# Shaping a minibinder against a DUF1878 helical surface

A phenylalanine sits near one end of a helical binding site on the target, a DUF1878 domain-containing protein from Bacillales. Leucines and an isoleucine extend from it in a nonpolar strip bordered by charged side chains.

Target sequence: MREGLTLEEQIDYLDFRQRLLFHNSDFDRLIFDHDITREENSAISEVLATFRQRIENDEDVIGSQFEQAIYDAVPYVFGNYHFAESLAQNAHSEGRYEEVFETLYGNAPKFQHYMNNRD

Starting 68-residue minibinder: GKTLSERRKEELKREIEEVFKNSPDPYEQAEKVLERYKPKLKDWDDEFIYEFYKEFEAVLREGREELQ

Modelled complex:
Amino acid sequence: MREGLTLEEQIDYLDFRQRLLFHNSDFDRLIFDHDITREENSAISEVLATFRQRIENDEDVIGSQFEQAIYDAVPYVFGNYHFAESLAQNAHSEGRYEEVFETLYGNAPKFQHYMNNRD
Amino acid sequence: GKTLSERRKEELKREIEEVFKNSPDPYEQAEKVLERYKPKLKDWDDEFIYEFYKEFEAVLREGREELQ
């Protein structure tokens, strides 16, 4: 549950959480379990889209840059690199922004079991 | 003695639970319940709306756990 929200903001936050429960994807569960707001979820989507664009433009990108972009967009999760990794991985498993996870993390030893079983 | 607000919350909870009992797809039915209540929510004070959403989330979470 988030602290420091007005009552109106808490109502919107709870409404968003219901949408996450209705859809029940692994990505939505990750968002729900980390108490992310609707606005923060939108900011996360923009980070994913930005990194997709950088990859399509042949820019060199690495996981720490993506992780920092997530922290800048959602200060609430500052330093939680597992959350950032899971965002990219869960999007990938759902067929969204697939190149982001593959480019940033696809060669990392810790993800090779996932990569070997993704199909 | 229960207040009017408390009686409304209990009635709402029972309605939500009844939808879950009668649906092979409880999340689809829960969404329909929410959509029926959304026009009515504007007639409620914010504190009751907040308690409604809290209770609705609790029932959805319990239903999700039971489906697993």
């Amino acid at each position: 549950m988030r602290e420091g929200l007005t009552l109106e903001e808490q109502i919107d936050y709870l409404d968003f959480r219901q949408r996450l429960l209705f859809h029940n994807s692994d990505f939505d569960r990750l968002i729900f379990d980390h108490d992310i707001t609707r606005e923060e979820n939108s900011a996360i989507s923009e980070v994913l889209a930005t990194f997709r664009q950088r990859i399509e433009n042949d820019e060199d990108v690495i996981g720490s840059q993506f992780e920092q972009a997530i922290y800048d967009a959602v200060p609430y999760v500052f330093g939680n690199y597992h959350f950032a990794e899971s965002l990219a991985q869960n999007a990938h498993s759902e067929g969204r922004y697939e190149e982001v996870f593959e480019t940033l993390y696809g060669n990392a030893p810790k993800f090779q079991h996932y990569m070997n079983n993704r199909d | 003695g229960k207040t009017l607000s408390e009686r409304r919350k209990e009635e709402l909870k029972r309605e939500i639970e009844e939808v879950f009992k009668n649906s092979p797809d409880p999340y689809e039915q829960a969404e329909k319940v929410l959509e029926r209540y959304k026009p009515k929510l504007k007639d409620w004070d914010d504190e009751f709306i907040y308690e409604f959403y809290k209770e609705f989330e609790a029932v959805l979470r319990e239903g999700r756990e039971e489906l697993q």

All structures and outcomes here are computed predictions, plausible but untested by experiment.

The binder's second helix meets target D15, R19 and F22, while its third runs from target L7 to F32. Each mutant is compared with the template, the best design so far, and its changes carry forward only if it ranks higher.

## 1. E35->A + Y53->H + R64->Q + Q68->I

How does the starting design respond to these scattered changes? It ranks lower. In the template, binder E35 forms a salt bridge with target R19, Y53 lies against target I11, L14, D15 and Q18, and R64 hydrogen-bonds to target N24. The binder's terminal Q68 only grazes target R29. The mutant has no reliable placement, so the cost cannot be traced to one change.

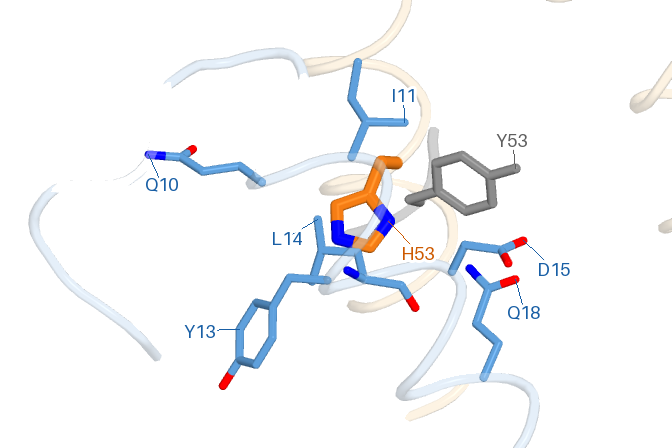
Y53->H is overlaid on the template's pose, with the old side chain gray, the new one orange, and target residues including I11, L14 and D15 blue. Here and below, any dashes link polar atoms that lie close in one sampled model; the text counts only contacts that most of the models share.

## 2. E57->W + R61->W

What do two tryptophans do on the third helix? Predicted binding is reduced. Both original side chains touch target F32, and binder E57 also pairs with target R17. Tryptophan offers more nonpolar surface but cannot replace that charge pairing, which may matter. Where the rings would settle is uncertain.

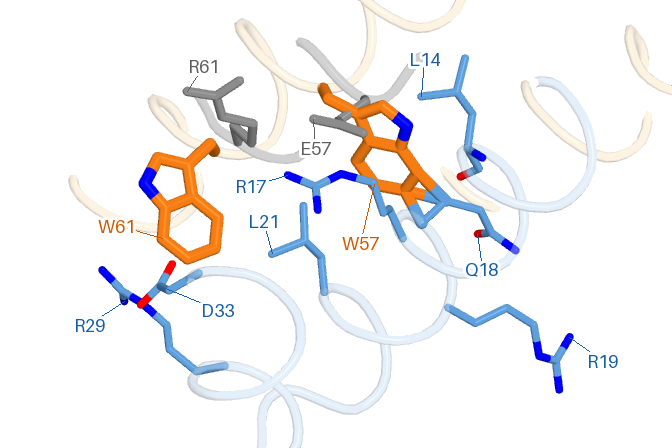
E57->W + R61->W is shown with target R17, L21 and R29.

## 3. E31->I + E35->D

What if the glutamates facing target R19 become isoleucine and aspartate? The mutant ranks worse. Isoleucine removes a charge and aspartate shortens the other's reach. Weaker pairing with that arginine is a plausible cause, though no dependable complex emerges to confirm it.

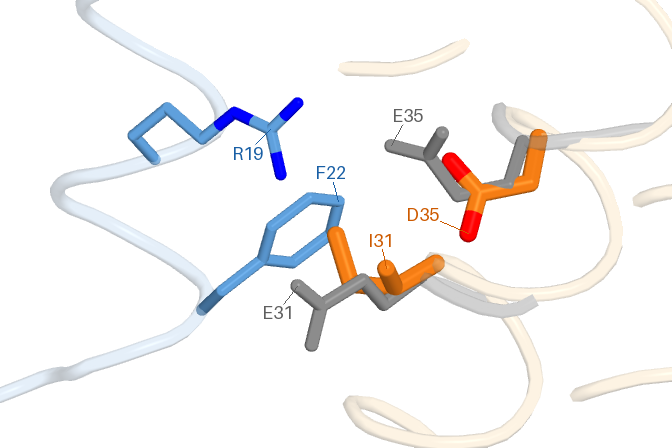
E31->I + E35->D is laid onto the template's pose beside target R19 and F22.

## 4. Y27->F + E57->G

Does this pair shift the ranking? Yes, it ranks lower, with its position unresolved. Binder Y27 rests on target L21 and F22, and phenylalanine keeps the ring. Glycine at 57 removes the side chain that reaches target R17 and F32, and may also loosen the helix.

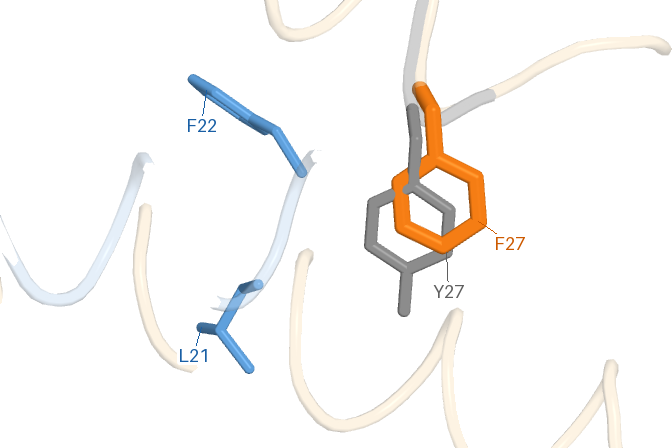
Y27->F is superimposed on the template near target L21 and F22.

## 5. E31->D + Y50->M

How do aspartate and methionine fare at opposite ends of the strip? They reduce predicted binding. Binder E31 reaches target R19 and F22, while Y50 covers target L7, Q10 and L14. A shorter acid or a lost ring could disturb these contacts, but the mutant's own contacts are unclear.

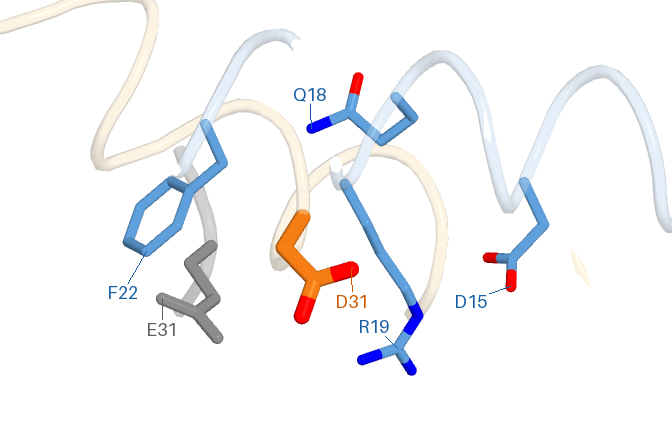
E31->D appears with target D15, Q18, R19 and F22.

## 6. A30->I + E31->G

What happens when one neighbor grows and the other shrinks? The design ranks worse and finds no clear docking position. Binder A30 only brushes target F22. Isoleucine adds bulk there, while glycine gives up E31's salt bridge to target R19. Either change could be responsible.

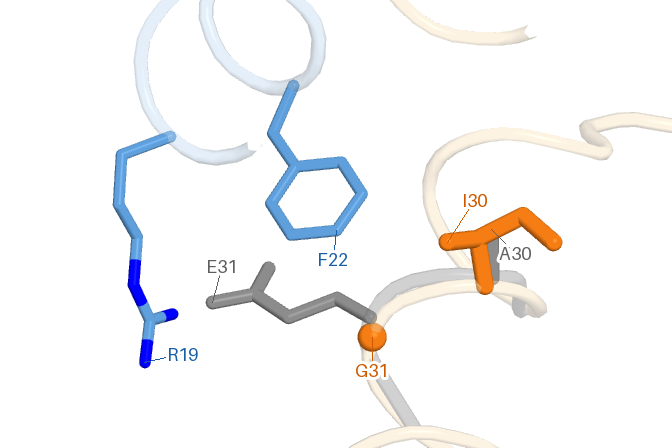
A30->I + E31->G is overlaid on the template beside target R19 and F22.

## 7. L34->E + E57->W

What comes of adding an acid on one helix and replacing one on the next? Predicted binding falls. Binder L34 leans on target F22, a ring that probably suits leucine better than glutamate, and tryptophan again removes the pairing with target R17. Without a trustworthy pose, these remain inferences.

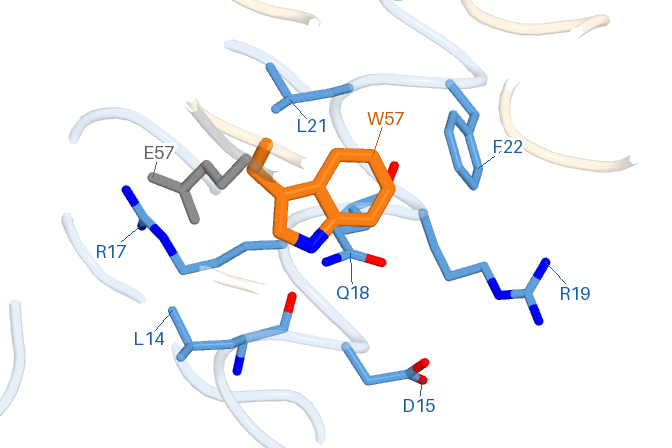
E57->W is placed on the template's pose near target R17, Q18 and L21.

## 8. L34->P + Q68->N

Where do proline and a terminal asparagine leave the design? It ranks below the template, with no settled binding arrangement. Proline lacks the backbone hydrogen-bond donor that a helix uses, so it may distort the binder beside target F22. Binder Q68 has little contact to lose.

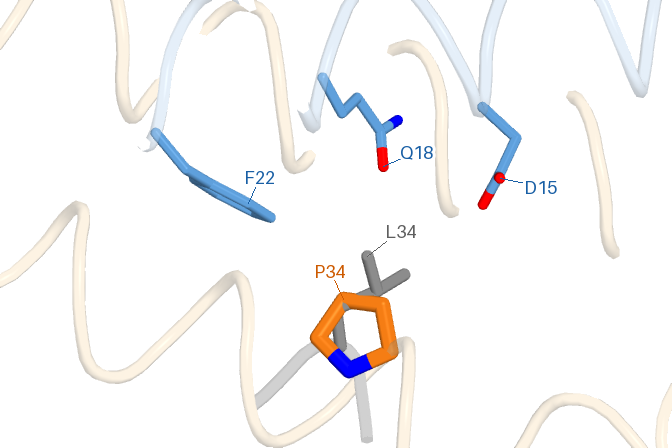
L34->P is mapped onto the template near target D15, Q18 and F22.

## 9. Y53->F + L60->M

What follows from these conservative changes on the third helix? The mutant ranks far higher and becomes the template. Binder F53 stays against target I11, L14 and Q18, without the former hydrogen bonds to D15 and Q18. Binder M60 keeps leucine's contacts with target L21 and F22 but leaves Q18.

Elsewhere, binder L34 now touches target Q18, and binder Y27 and Y50 gain hydrogen bonds to target R29 and Q10, respectively. Flexible methionine may help the helices settle onto the strip, although neither change is tested alone.

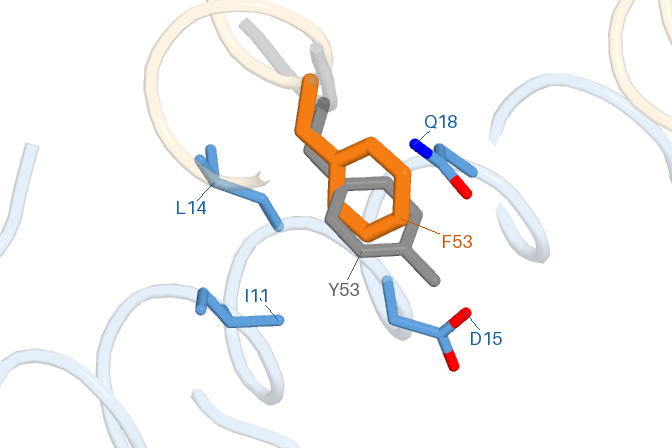
Y53->F is shown among target I11, L14, D15 and Q18.

## 10. D46->N + F53->N

How does the new template take a pair of asparagines? Predicted binding is sharply reduced, and the pose becomes uncertain. Neutralizing binder D46 should ease repulsion from target E8. At 53, however, a small polar group replaces a ring covering target I11 and L14, which seems the likelier cost.

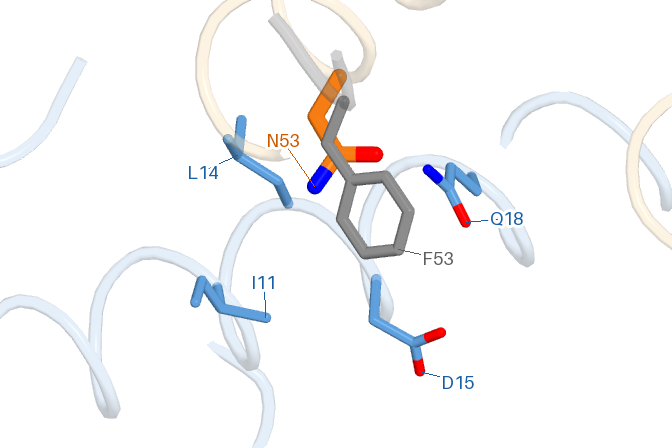
F53->N is overlaid on the template among target I11, L14, D15 and Q18.

## 11. E31->A + D46->K

What if one negative charge is removed and another reversed? This mutant ranks far worse. In the template, binder E31 touches target F22, and D46 touches target L7 and I11. Lysine could complement target E8, while alanine offers less surface to the phenylalanine. No reliable structure shows how these effects balance.

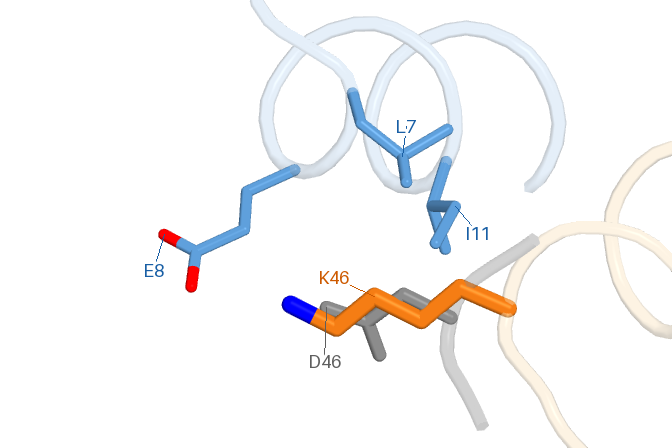
D46->K is set onto the template's pose beside target L7, E8 and I11.

## 12. D46->F + F53->Y

What does a ring at 46 do alongside a restored tyrosine? The ranking drops steeply. Phenylalanine may fit awkwardly beside target L7 and I11, while tyrosine returns a hydroxyl near target D15. With the mutant's placement in doubt, the contacts do not explain the drop.

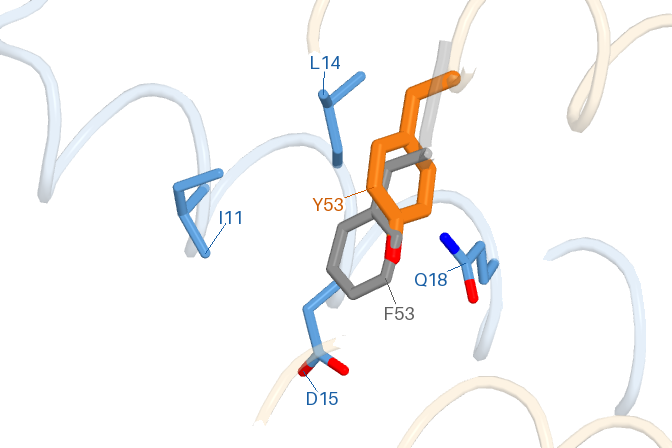
F53->Y appears with target I11, L14, D15 and Q18.

## 13. D46->L + R61->L

How do leucines compare with these charged residues? Predicted binding is improved, and both carry forward. Binder D46 sits near the like charge of target E8, as binder R61 does near target R17. Now L46 lies against target L7, E8 and I11, and L61 keeps the contact with target F32.

Removing repulsion while keeping nonpolar contact probably helps. The gain comes despite the loss of hydrogen bonds to target R29 and Q10, and of a salt bridge from binder R64 to target D33.

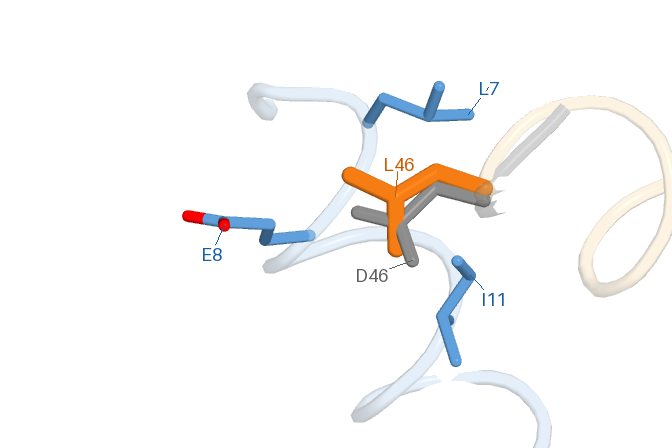
D46->L is shown beside target L7, E8 and I11.

## 14. E31->S + Y50->L

What is the effect of smaller side chains at these positions? The mutant ranks much lower and cannot be placed with confidence. Serine cannot reproduce binder E31's salt bridge to target R19. Leucine has less surface than Y50, which spans target L7, Q10, I11 and L14. This comparison cannot separate the two effects.

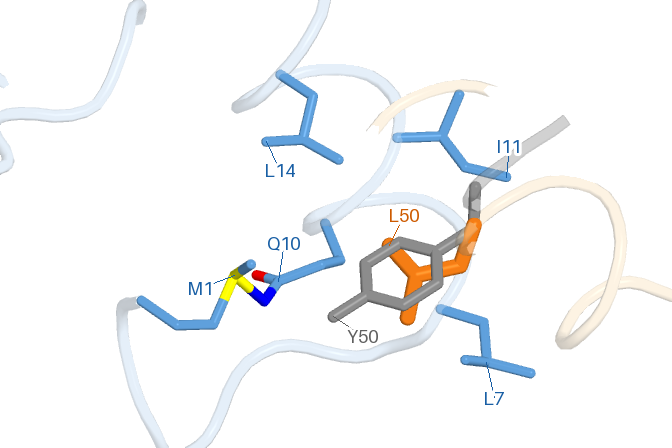
Y50->L appears with target L7, Q10, I11 and L14.

## 15. E31->L + E57->P

What if leucine and proline replace these glutamates? Predicted binding is greatly reduced, leaving no well-defined complex. The binder loses the acids at 31 and 57 that pair with target R19 and R17, and proline may also bend the third helix.

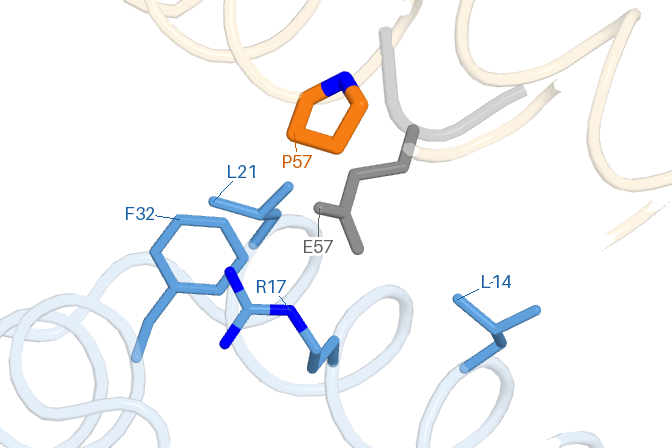
E57->P is shown with target L14, R17, L21 and F32.

## 16. K9->I + Y50->L + F53->Y + K54->L

How do two familiar changes behave when two lysines are also replaced? The mutant ranks higher and becomes the template. Binder L50 keeps contact with target Q10 and I11 but releases L7 and L14. Binder L54 now rests on target L14, which lysine hardly reaches, and Y53 hydrogen-bonds to target D15 while leaving Q18. Binder A30 gains contact with target F22, and E57 a hydrogen bond to target Q18. Position 9 makes no steady target contact before or after.

Y50->L and F53->Y each also occur in a much lower-ranked mutant, so the accompanying changes matter. Binder L54 may cover surface that the smaller L50 vacates.

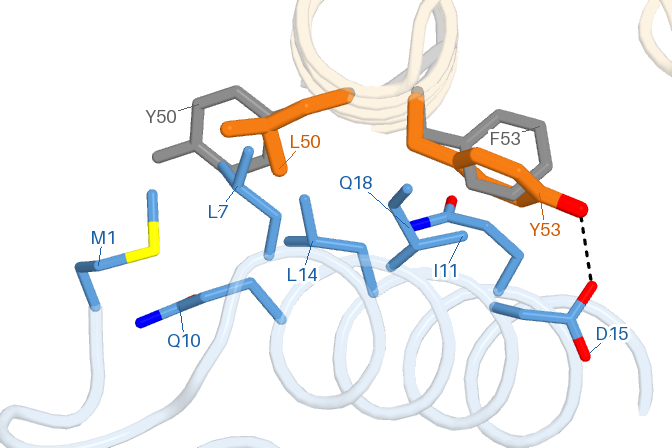
Y50->L + F53->Y is shown with target Q10, I11, L14 and D15.

## What the target asks of a binder

Mutant 16 is the best overall and ranks far above the start. It carries K9->I + D46->L + Y50->L + K54->L + L60->M + R61->L, with tyrosine restored at 53.

Final sequence: GKTLSERRIEELKREIEEVFKNSPDPYEQAEKVLERYKPKLKDWDLEFILEFYLEFEAVMLEGREELQ

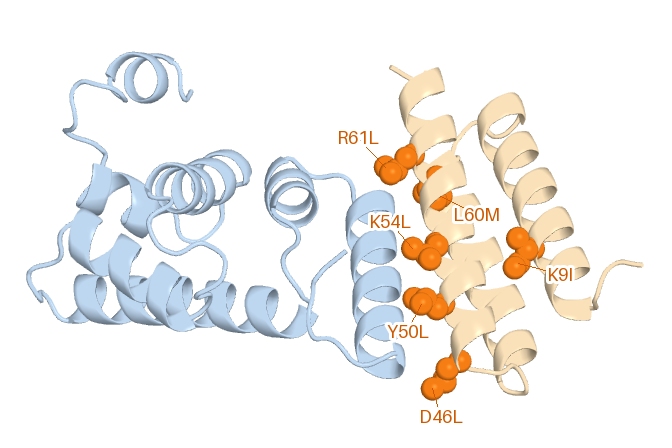
The final complex has the target in pale blue and the binder in pale orange, with side chains that differ from the start as orange spheres.

The predictions favor nonpolar cover along the strip. Binder L46, I49, L50 and L54 shield the stretch from target L7 to L14, joined by an aromatic ring at 53, either tyrosine or phenylalanine depending on the other changes. Binder Y27, A30, L34, F56 and M60 surround target F22, and L61 meets target L21 and F32.

At the edges, they favor complementary charges: binder E31 and E35 for target R19, E57 for target R17, and K38 for target D15. Every mutant that replaces one of those glutamates ranks lower, though always with other changes present. The predictions also argue against proline or glycine in the contacting helices, small polar residues at 53, and like charges facing target E8 and R17.